The target was an AlpA family transcriptional regulator from Pseudomonadota, possibly a single domain of it.

Target sequence: MQMDIDVATQRPHRLIRLAEVKYLSGLCRSAIYARIACGEFPAPRKLGRVSVWVEAEVDQWILDVAQTQKGGNL

Its binding site ran from a helical surface (Arg29, Tyr33, Ala34, Ile36, Ala37, Cys38) through a loop (Gly39, Glu40, Pro44) to the strand residues Arg45, Lys46 and Ser51.

The starting binder was an antibody Fv: VH: QVQLVQSGAEVKKPGASVKVSCKASGYTFAKFPTHWVRQAPGQGLEWMGYIHVEVGEIKYNEKFRGKATMTSDTSASTAYMELSSLRSDDTAVYYCARNDEEPLAFPYWGQGTTVTVSS VL: DIVMTQSPSTLSASVGDRVTITCKASQDIYDNLAWYQQKPGKAPKLLISDADDLQSGVPSRFSGSGSGTEFTLTISSLQPDDFATYFCQQYKNFPRTFGQGTKLEIK

Folding the sequences together gives this model.
Amino acid sequence: MQMDIDVATQRPHRLIRLAEVKYLSGLCRSAIYARIACGEFPAPRKLGRVSVWVEAEVDQWILDVAQTQKGGNL
Amino acid sequence: QVQLVQSGAEVKKPGASVKVSCKASGYTFAKFPTHWVRQAPGQGLEWMGYIHVEVGEIKYNEKFRGKATMTSDTSASTAYMELSSLRSDDTAVYYCARNDEEPLAFPYWGQGTTVTVSS
Amino acid sequence: DIVMTQSPSTLSASVGDRVTITCKASQDIYDNLAWYQQKPGKAPKLLISDADDLQSGVPSRFSGSGSGTEFTLTISSLQPDDFATYFCQQYKNFPRTFGQGTKLEIK
Repeated sequence: MQMDIDVATQRPHRLIRLAEVKYLSGLCRSAIYARIACGEFPAPRKLGRVSVWVEAEVDQWILDVAQTQKGGNL
Repeated sequence: QVQLVQSGAEVKKPGASVKVSCKASGYTFAKFPTHWVRQAPGQGLEWMGYIHVEVGEIKYNEKFRGKATMTSDTSASTAYMELSSLRSDDTAVYYCARNDEEPLAFPYWGQGTTVTVSS
Repeated sequence: DIVMTQSPSTLSASVGDRVTITCKASQDIYDNLAWYQQKPGKAPKLLISDADDLQSGVPSRFSGSGSGTEFTLTISSLQPDDFATYFCQQYKNFPRTFGQGTKLEIK
């Protein structure tokens, strides 16, 4: 399980909504959903009738993109 | 309304090829993947892959790599799947399908194209 | 590949019965599971998405439950229109995979 909470090194996990996902990723809505359809962006979870993302998954996607050099032009 | 309309039934001999079409309407074709699903007679459903024009990606189920070739014509809002070197066990109904942005299940299906391969 | 295993393969029941169909995934798929109904000569019809989300226009006698690796489709009071084949499908990973199907027959 890669989502362990470590009080010394990590914040608690957060659930975030599309507006914050757009802010963090720099992607517009349509780009986010196109990537989700292709397995290239973390998919949301359903919480009741709303879609939420695990912030750590979005953060990891950002780190992965930043490390590839080709994905560095966000 | 989202609609997927497929080309008509095909009867082919072994060794031939066939190209099935799936014409989309009611949405911007390039913004959603078009999936292909096959169903052999009396059997279950098998996902074959998709083409996503806007992303520029084609993904194949490895079982069908080399057998199926997926293409599209965006100006015609049409996805194509070509099956090569047909064998009798390629006899099946072939469906196109589309997911929504979420969930990624398939609420939209074409009517199916029956491909029959017989000597 | 995530293997989806349905049980039973065939289910005989009478109008008015409560029936349950089970789908097991070989890996955790969260709630990324759909149920489809298929009648002979027709394309599959989406009944339920996200394990328990009933699609618009689908009768309320259909319900879904489960998460992780075990899922159920329940029909609370079987109607004549419900005799069909049912498939589960995961959309957590590629390739997308379906269960082998459950044929629901009149007793």

The prefixes H: and L: mark its heavy and light chains, each numbered sequentially, and target residues have no prefix. All complexes were modelled and all outcomes predicted from them, not measured.

At the start, H:Tyr50, H:His52, H:Val55 and H:Glu57 of CDR-H2 surrounded Cys38, together with L:Phe94. CDR-H3 reached Arg29, Tyr33 and Ile36, while the light chain met Arg45 and Lys46. Each mutant was made from, and compared with, the best design so far, called the parent sequence.

## Mutant 1

H:Lys31Tyr/H:Tyr50Asn came out behind in the prediction. H:Lys31 in CDR-H1 had only grazed Ser30, whereas H:Tyr50 had rested against Cys38. Trading that ring for a small polar amide may have cost useful packing, but the mutant could not be placed reliably on the target, and neither change was tried alone.

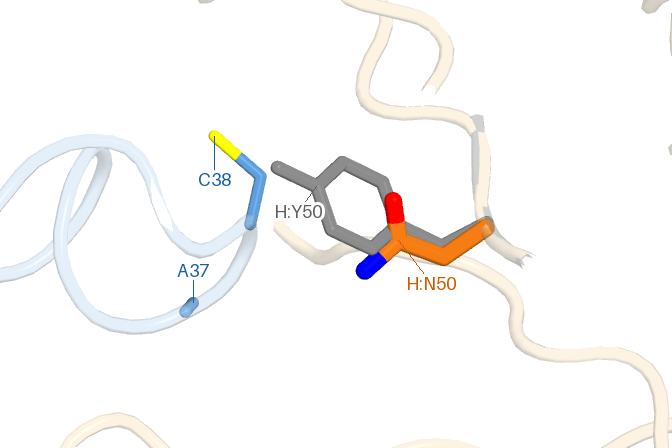
H:Tyr50Asn near Ala37 and Cys38, with the old binder overlaid on the new pose, the old side chain gray, the new one orange and target residues blue. Each close-up shows one of several predicted models, with close polar atoms joined by dashes; only those that persist from model to model count as bonds in the text.

## Mutant 2

With H:Glu102Asp, predicted binding was reduced. This CDR-H3 glutamate had hydrogen-bonded to Tyr33 and Ser51 and lain against Tyr33 and Pro44. Aspartate keeps the charge but is one methylene shorter, so it may have fallen short of those partners, although no dependable pose emerged to show this.

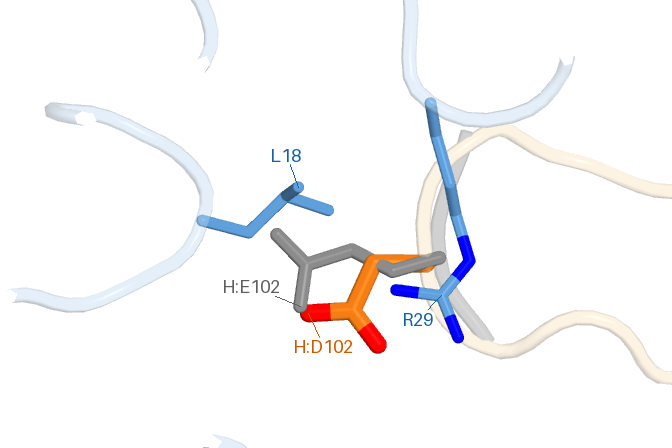
H:Glu102Asp with Leu18 and Arg29, the old binder overlaid on the new pose.

## Mutant 3

H:Val55Leu made the modelled interaction weaker. Valine had fitted against Ala34 and Cys38 on the helix. Leucine is also hydrophobic, but it is longer and branches farther from the backbone. Its placement was uncertain, so a poor fit in shape was only an inference.

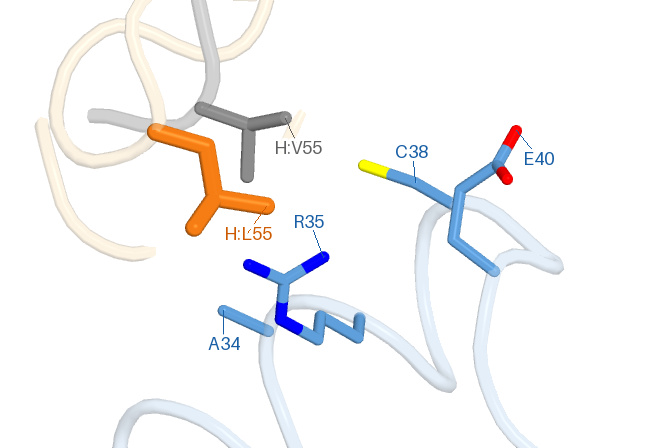
H:Val55Leu beside Ala34, Arg35, Cys38 and Glu40.

## Mutant 4

L:Asp53Asn was predicted to destabilize the complex. The aspartate, in CDR-L2, had formed a salt bridge with Lys46. Asparagine has nearly the same shape without the charge, which pointed to the lost attraction as the cause, though the mutant's own contacts were unresolved.

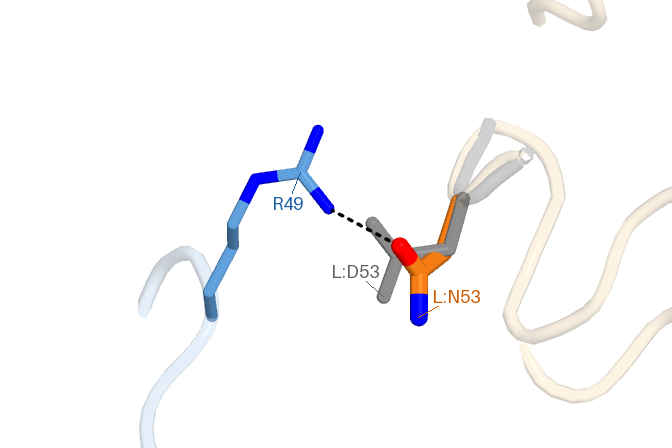
L:Asp53Asn with Arg49, the old binder overlaid on the new pose.

## Mutant 5

Predicted binding was reduced by H:Glu57Lys/H:Leu104Phe. H:Glu57 had touched Cys38 while sitting near the like charge of Glu40, and H:Leu104 in CDR-H3 had contacted Ile36. Lysine should remove that repulsion, so the bulkier phenylalanine was a plausible culprit, but paired changes and an unreliable pose left the question open.

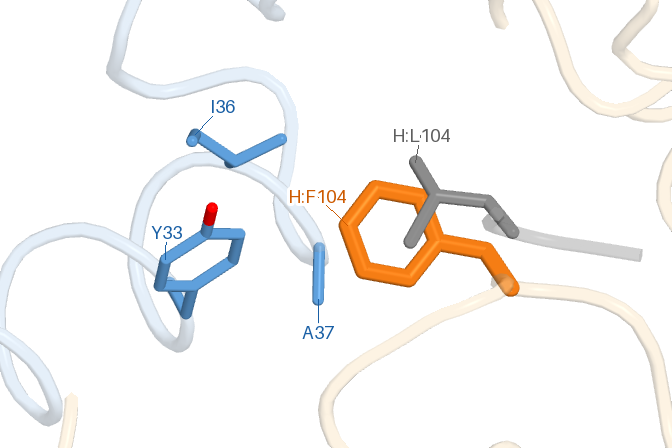
H:Leu104Phe beside Tyr33, Ile36 and Ala37.

## Mutant 6

With L:Asp31Ile, the modelled interaction got stronger. The aspartate in CDR-L1 had made no steady contact, whereas isoleucine lay against Lys46, and neighbouring L:Tyr30 gained a hydrogen bond to the Lys46 backbone. Lysine carries its charge at the end of a long hydrocarbon stem, which probably offered isoleucine a nonpolar surface. This mutant became the parent sequence.

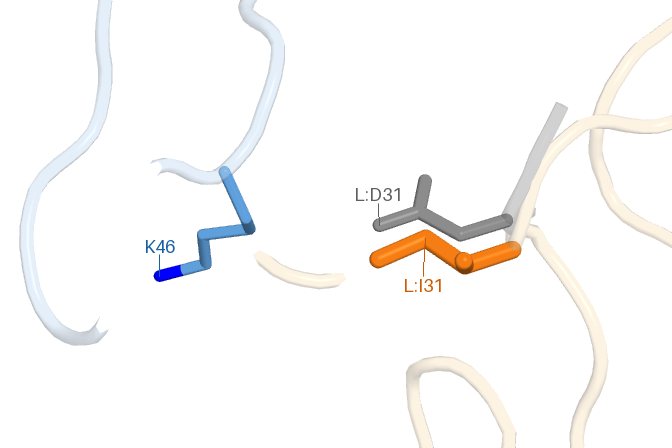
L:Asp31Ile beside Lys46.

## Mutant 7

H:Val55Leu, now made in the new parent sequence, came out far behind in the prediction. Valine had again contacted Ala34 and Cys38, and leucine again gave no trustworthy pose. Losses in both backgrounds suggested that this spot had little room for a longer side chain.

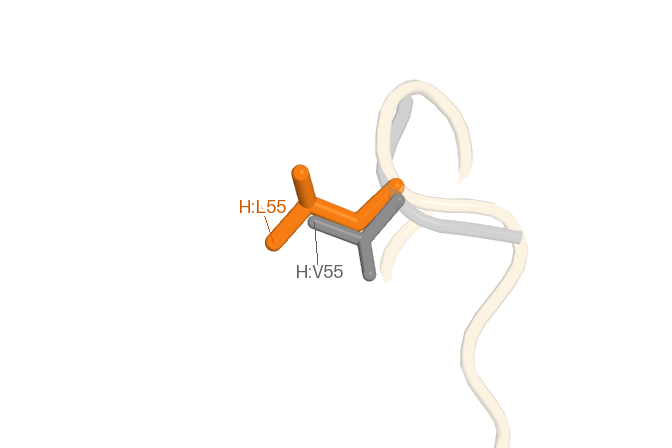
H:Val55Leu, the old binder overlaid on the new pose, with no target residue near enough to draw.

## Mutant 8

H:Pro33Thr/L:Phe94Arg greatly reduced predicted binding. H:Pro33 in CDR-H1 had sat against Ala37, and L:Phe94 in CDR-L3 against Cys38. Both changes put polar groups where nonpolar rings had covered small hydrophobic residues. Either could have been responsible, and the model gave no firm arrangement to inspect.

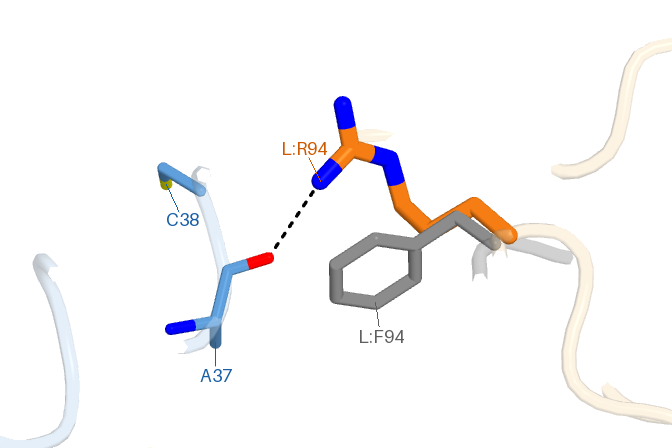
L:Phe94Arg near Ala37 and Cys38, the old binder overlaid on the new pose.

## Mutant 9

H:Leu104Phe alone made the modelled interaction much weaker. In this parent sequence the leucine had leaned on Ala37, while the mutant could not be positioned with confidence. A rigid aromatic ring probably fitted the helix poorly, which may also have contributed to the result for mutant 5.

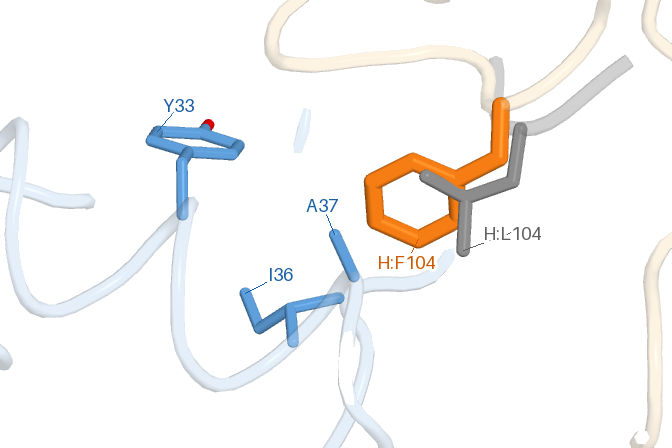
H:Leu104Phe with Tyr33, Ile36 and Ala37.

## Mutant 10

H:Glu57Ile/L:Asp50Tyr greatly improved predicted binding. H:Ile57 rested against Glu40, where glutamate had touched Cys38 and brought two negative charges close together. In CDR-L2, L:Tyr50 lay against Lys46, which the aspartate had only brushed. Elsewhere, H:Tyr50 gained a hydrogen bond to the Cys38 backbone and L:Phe94 reached Gly39, while H:Glu102 lost contact with Pro44.

Relief of repulsion and fuller coverage of the lysine were both plausible reasons, but their shares could not be separated. Both changes were carried forward.

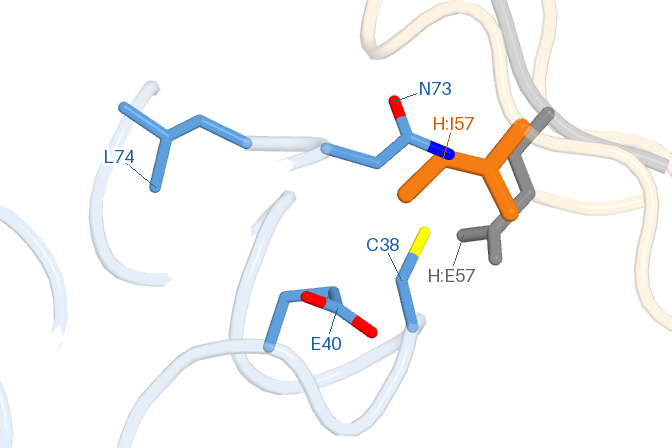
H:Glu57Ile with Cys38, Glu40, Asn73 and Leu74.

## Mutant 11

H:Leu104Ile was predicted to destabilize the complex severely. Leucine had nestled against Ile36 and Ala37, and no reliable pose was found for its isomer. Since the two have the same volume, the position of the branch seemed to matter, and bulk alone could not explain this position's sensitivity.

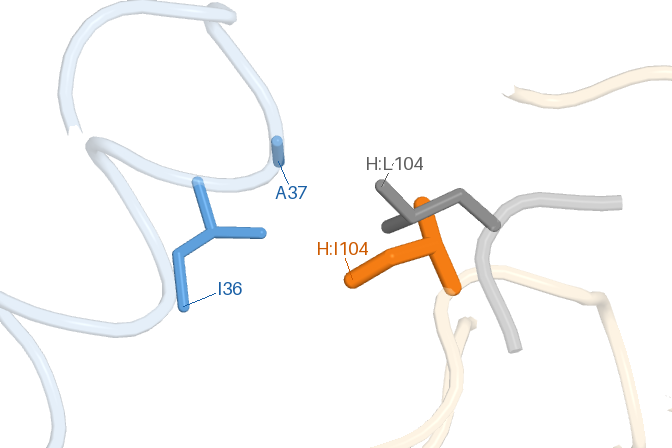
H:Leu104Ile beside Ile36 and Ala37.

## Mutant 12

H:Ile57Leu/L:Tyr30Trp left predicted binding essentially unchanged. Leucine kept the contact with Glu40. Tryptophan still touched Arg45 but lacked tyrosine's hydrogen bond to the Lys46 backbone. L:Ile31 also lost its contact with Lys46, while H:Glu102 regained Pro44. These differences may have been minor or may have cancelled, and the parent sequence was retained.

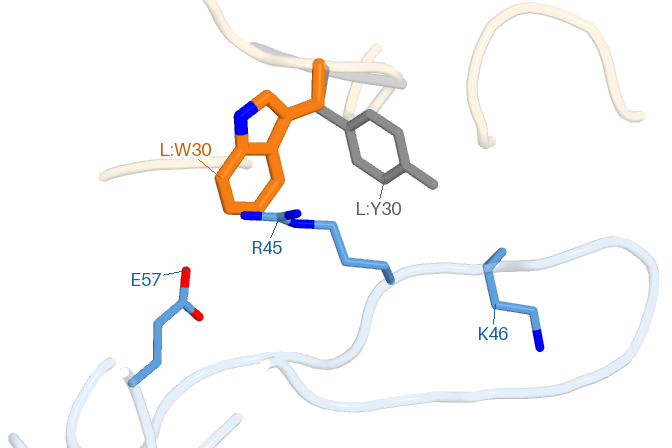
L:Tyr30Trp with the target's Arg45, Lys46 and Glu57.

## Mutant 13

H:Tyr50Phe/H:Asn99Ala came out ahead in the prediction. Phenylalanine stayed against Cys38 but, having no hydroxyl, lost the hydrogen bond to its backbone. H:Lys59 now bonded to that backbone and formed a salt bridge with Glu40. In CDR-H3, H:Asn99 had scarcely reached Ala37, and alanine made no lasting contact.

Removing the hydroxyl may have made room for the lysine, though neither change was isolated. Both entered the parent sequence.

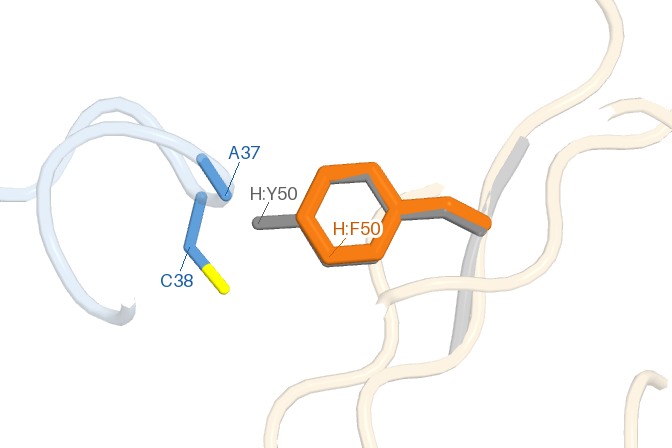
H:Tyr50Phe beside Ala37 and Cys38.

## Mutant 14

The modelled interaction got much weaker with H:Glu102Asp/L:Phe94Met. Aspartate preserved the salt bridge that glutamate now made with Lys46, but lost the hydrogen bonds to Tyr33 and Ser51 and the packing against Tyr33. Methionine only skimmed Ala37, Cys38 and Gly39, where phenylalanine had covered the latter two. As in mutant 2, charge seemed insufficient without reach, although losing the ring could also have contributed.

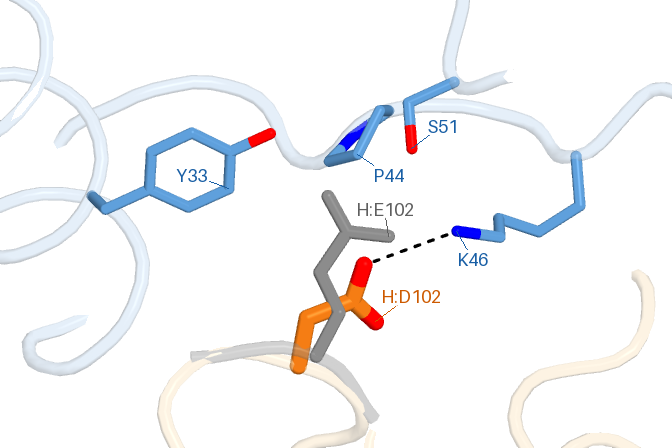
H:Glu102Asp with Tyr33, Pro44, Lys46 and Ser51.

## Mutant 15

H:Lys59Phe sharply reduced predicted binding. This CDR-H2 lysine had supplied a hydrogen bond to the Cys38 backbone and a salt bridge to Glu40, neither of which a phenyl ring can provide. The mutant's pose was uncertain, but the result fitted the idea that these polar contacts had helped mutant 13.

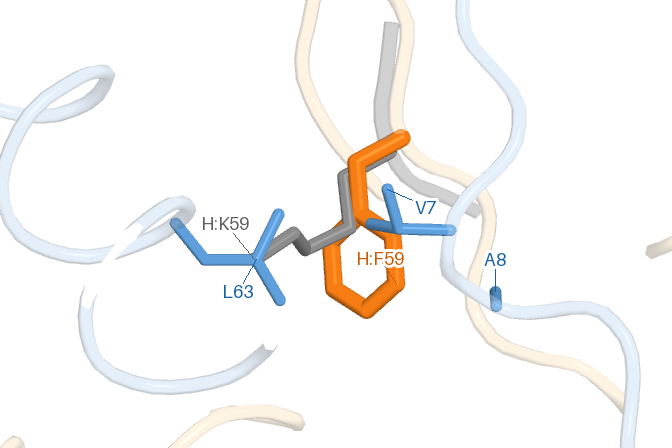
H:Lys59Phe with Val7, Ala8 and Leu63, the old binder overlaid on the new pose.

## Mutant 16

H:Pro33Phe/L:Phe94Asn fell far behind in the prediction. H:Phe33 touched Ala34 as well as Ala37, while L:Asn94 exchanged packing against Cys38 and Gly39 for a hydrogen bond to the Ala37 backbone. H:Phe50 gained contact with Ala37 and H:Val55 with Ser30, but H:His52 and H:Val55 left Cys38, and H:Ile57 left Glu40. Together the changes appeared to displace CDR-H2, at a cost the new contacts did not repay.

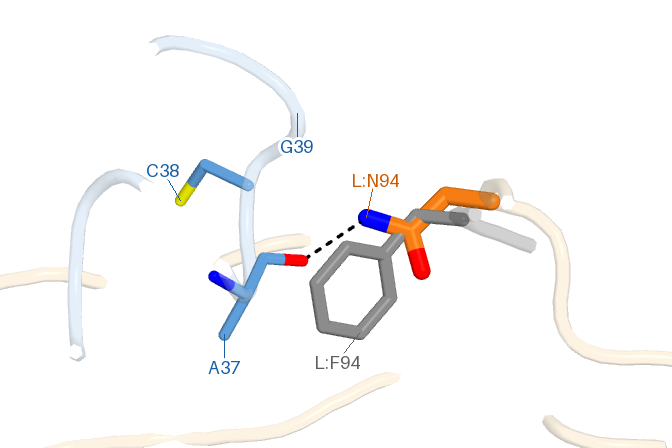
L:Phe94Asn near Ala37, Cys38 and Gly39, the old binder overlaid on the new pose.

## Mutant 17

H:Ile57Arg/H:Leu104Trp was predicted to destabilize the complex greatly. Where isoleucine had rested on Glu40, arginine formed a salt bridge with it and touched Cys38. However, H:Lys59 lost its own bridge to Glu40, so one ion pair merely replaced another. Tryptophan gave up leucine's contact with Ala37 and spread over Tyr33, Ile36, Ala43 and Pro44.

These contacts did not explain so large a loss, though a poor fit by tryptophan would agree with the other replacements of H:Leu104.

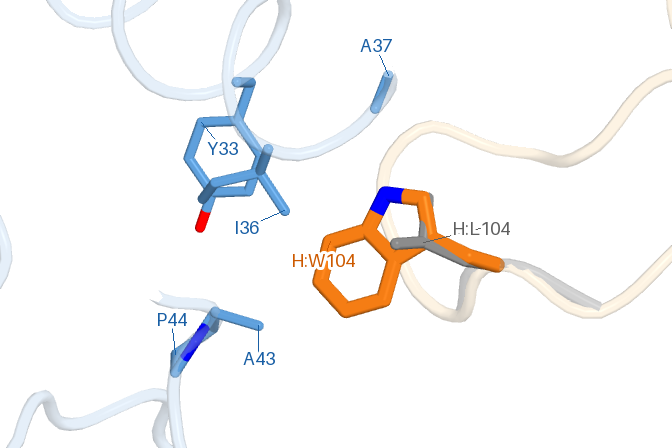
H:Leu104Trp among Tyr33, Ile36, Ala37, Ala43 and Pro44.

## The final design

Mutant 13 was the best overall, far ahead of the start in the prediction. It carried H:Tyr50Phe/H:Glu57Ile/H:Asn99Ala/L:Asp31Ile/L:Asp50Tyr, and its interface was modelled with confidence.

Final sequence: VH: QVQLVQSGAEVKKPGASVKVSCKASGYTFAKFPTHWVRQAPGQGLEWMGFIHVEVGIIKYNEKFRGKATMTSDTSASTAYMELSSLRSDDTAVYYCARADEEPLAFPYWGQGTTVTVSS VL: DIVMTQSPSTLSASVGDRVTITCKASQDIYINLAWYQQKPGKAPKLLISYADDLQSGVPSRFSGSGSGTEFTLTISSLQPDDFATYFCQQYKNFPRTFGQGTKLEIK

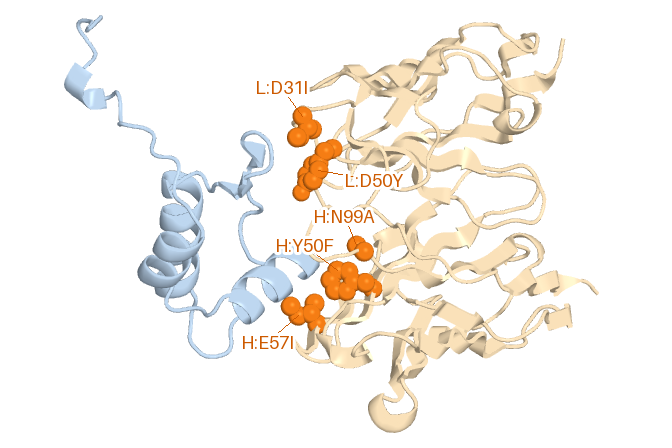
The final complex, with the target pale blue, the binder pale orange and side chains that differ from the start as orange spheres.

The predictions favored a closely fitted, largely nonpolar surface around Ala34, Ala37 and Cys38, supplied by H:Pro33, H:Phe50, H:His52, H:Val55, H:Leu104 and L:Phe94. Single changes supported a compact valine at H:55 and leucine specifically at H:104, while the evidence for the rings at H:33, H:50 and L:94 came only from pairs.

Around that patch, they favored long, charged side chains: H:Glu102 reaching Tyr33, Ser51 and Lys46, and H:Lys59 reaching Glu40 and the Cys38 backbone, with an uncharged aliphatic residue at H:57. H:Glu101 paired with Arg29 but was never varied. Lys46 was best served by hydrophobic or aromatic cover from L:Ile31 and L:Tyr50, with the charge of L:Asp53 retained and an aromatic residue at L:30 against Arg45.

The changes to avoid, by these predictions, were extra bulk or altered branching against the helix, polar replacements for the rings around Cys38, a shorter acid at H:102, loss of the lysine at H:59 or the acid at L:53, and probably a negative charge facing Glu40.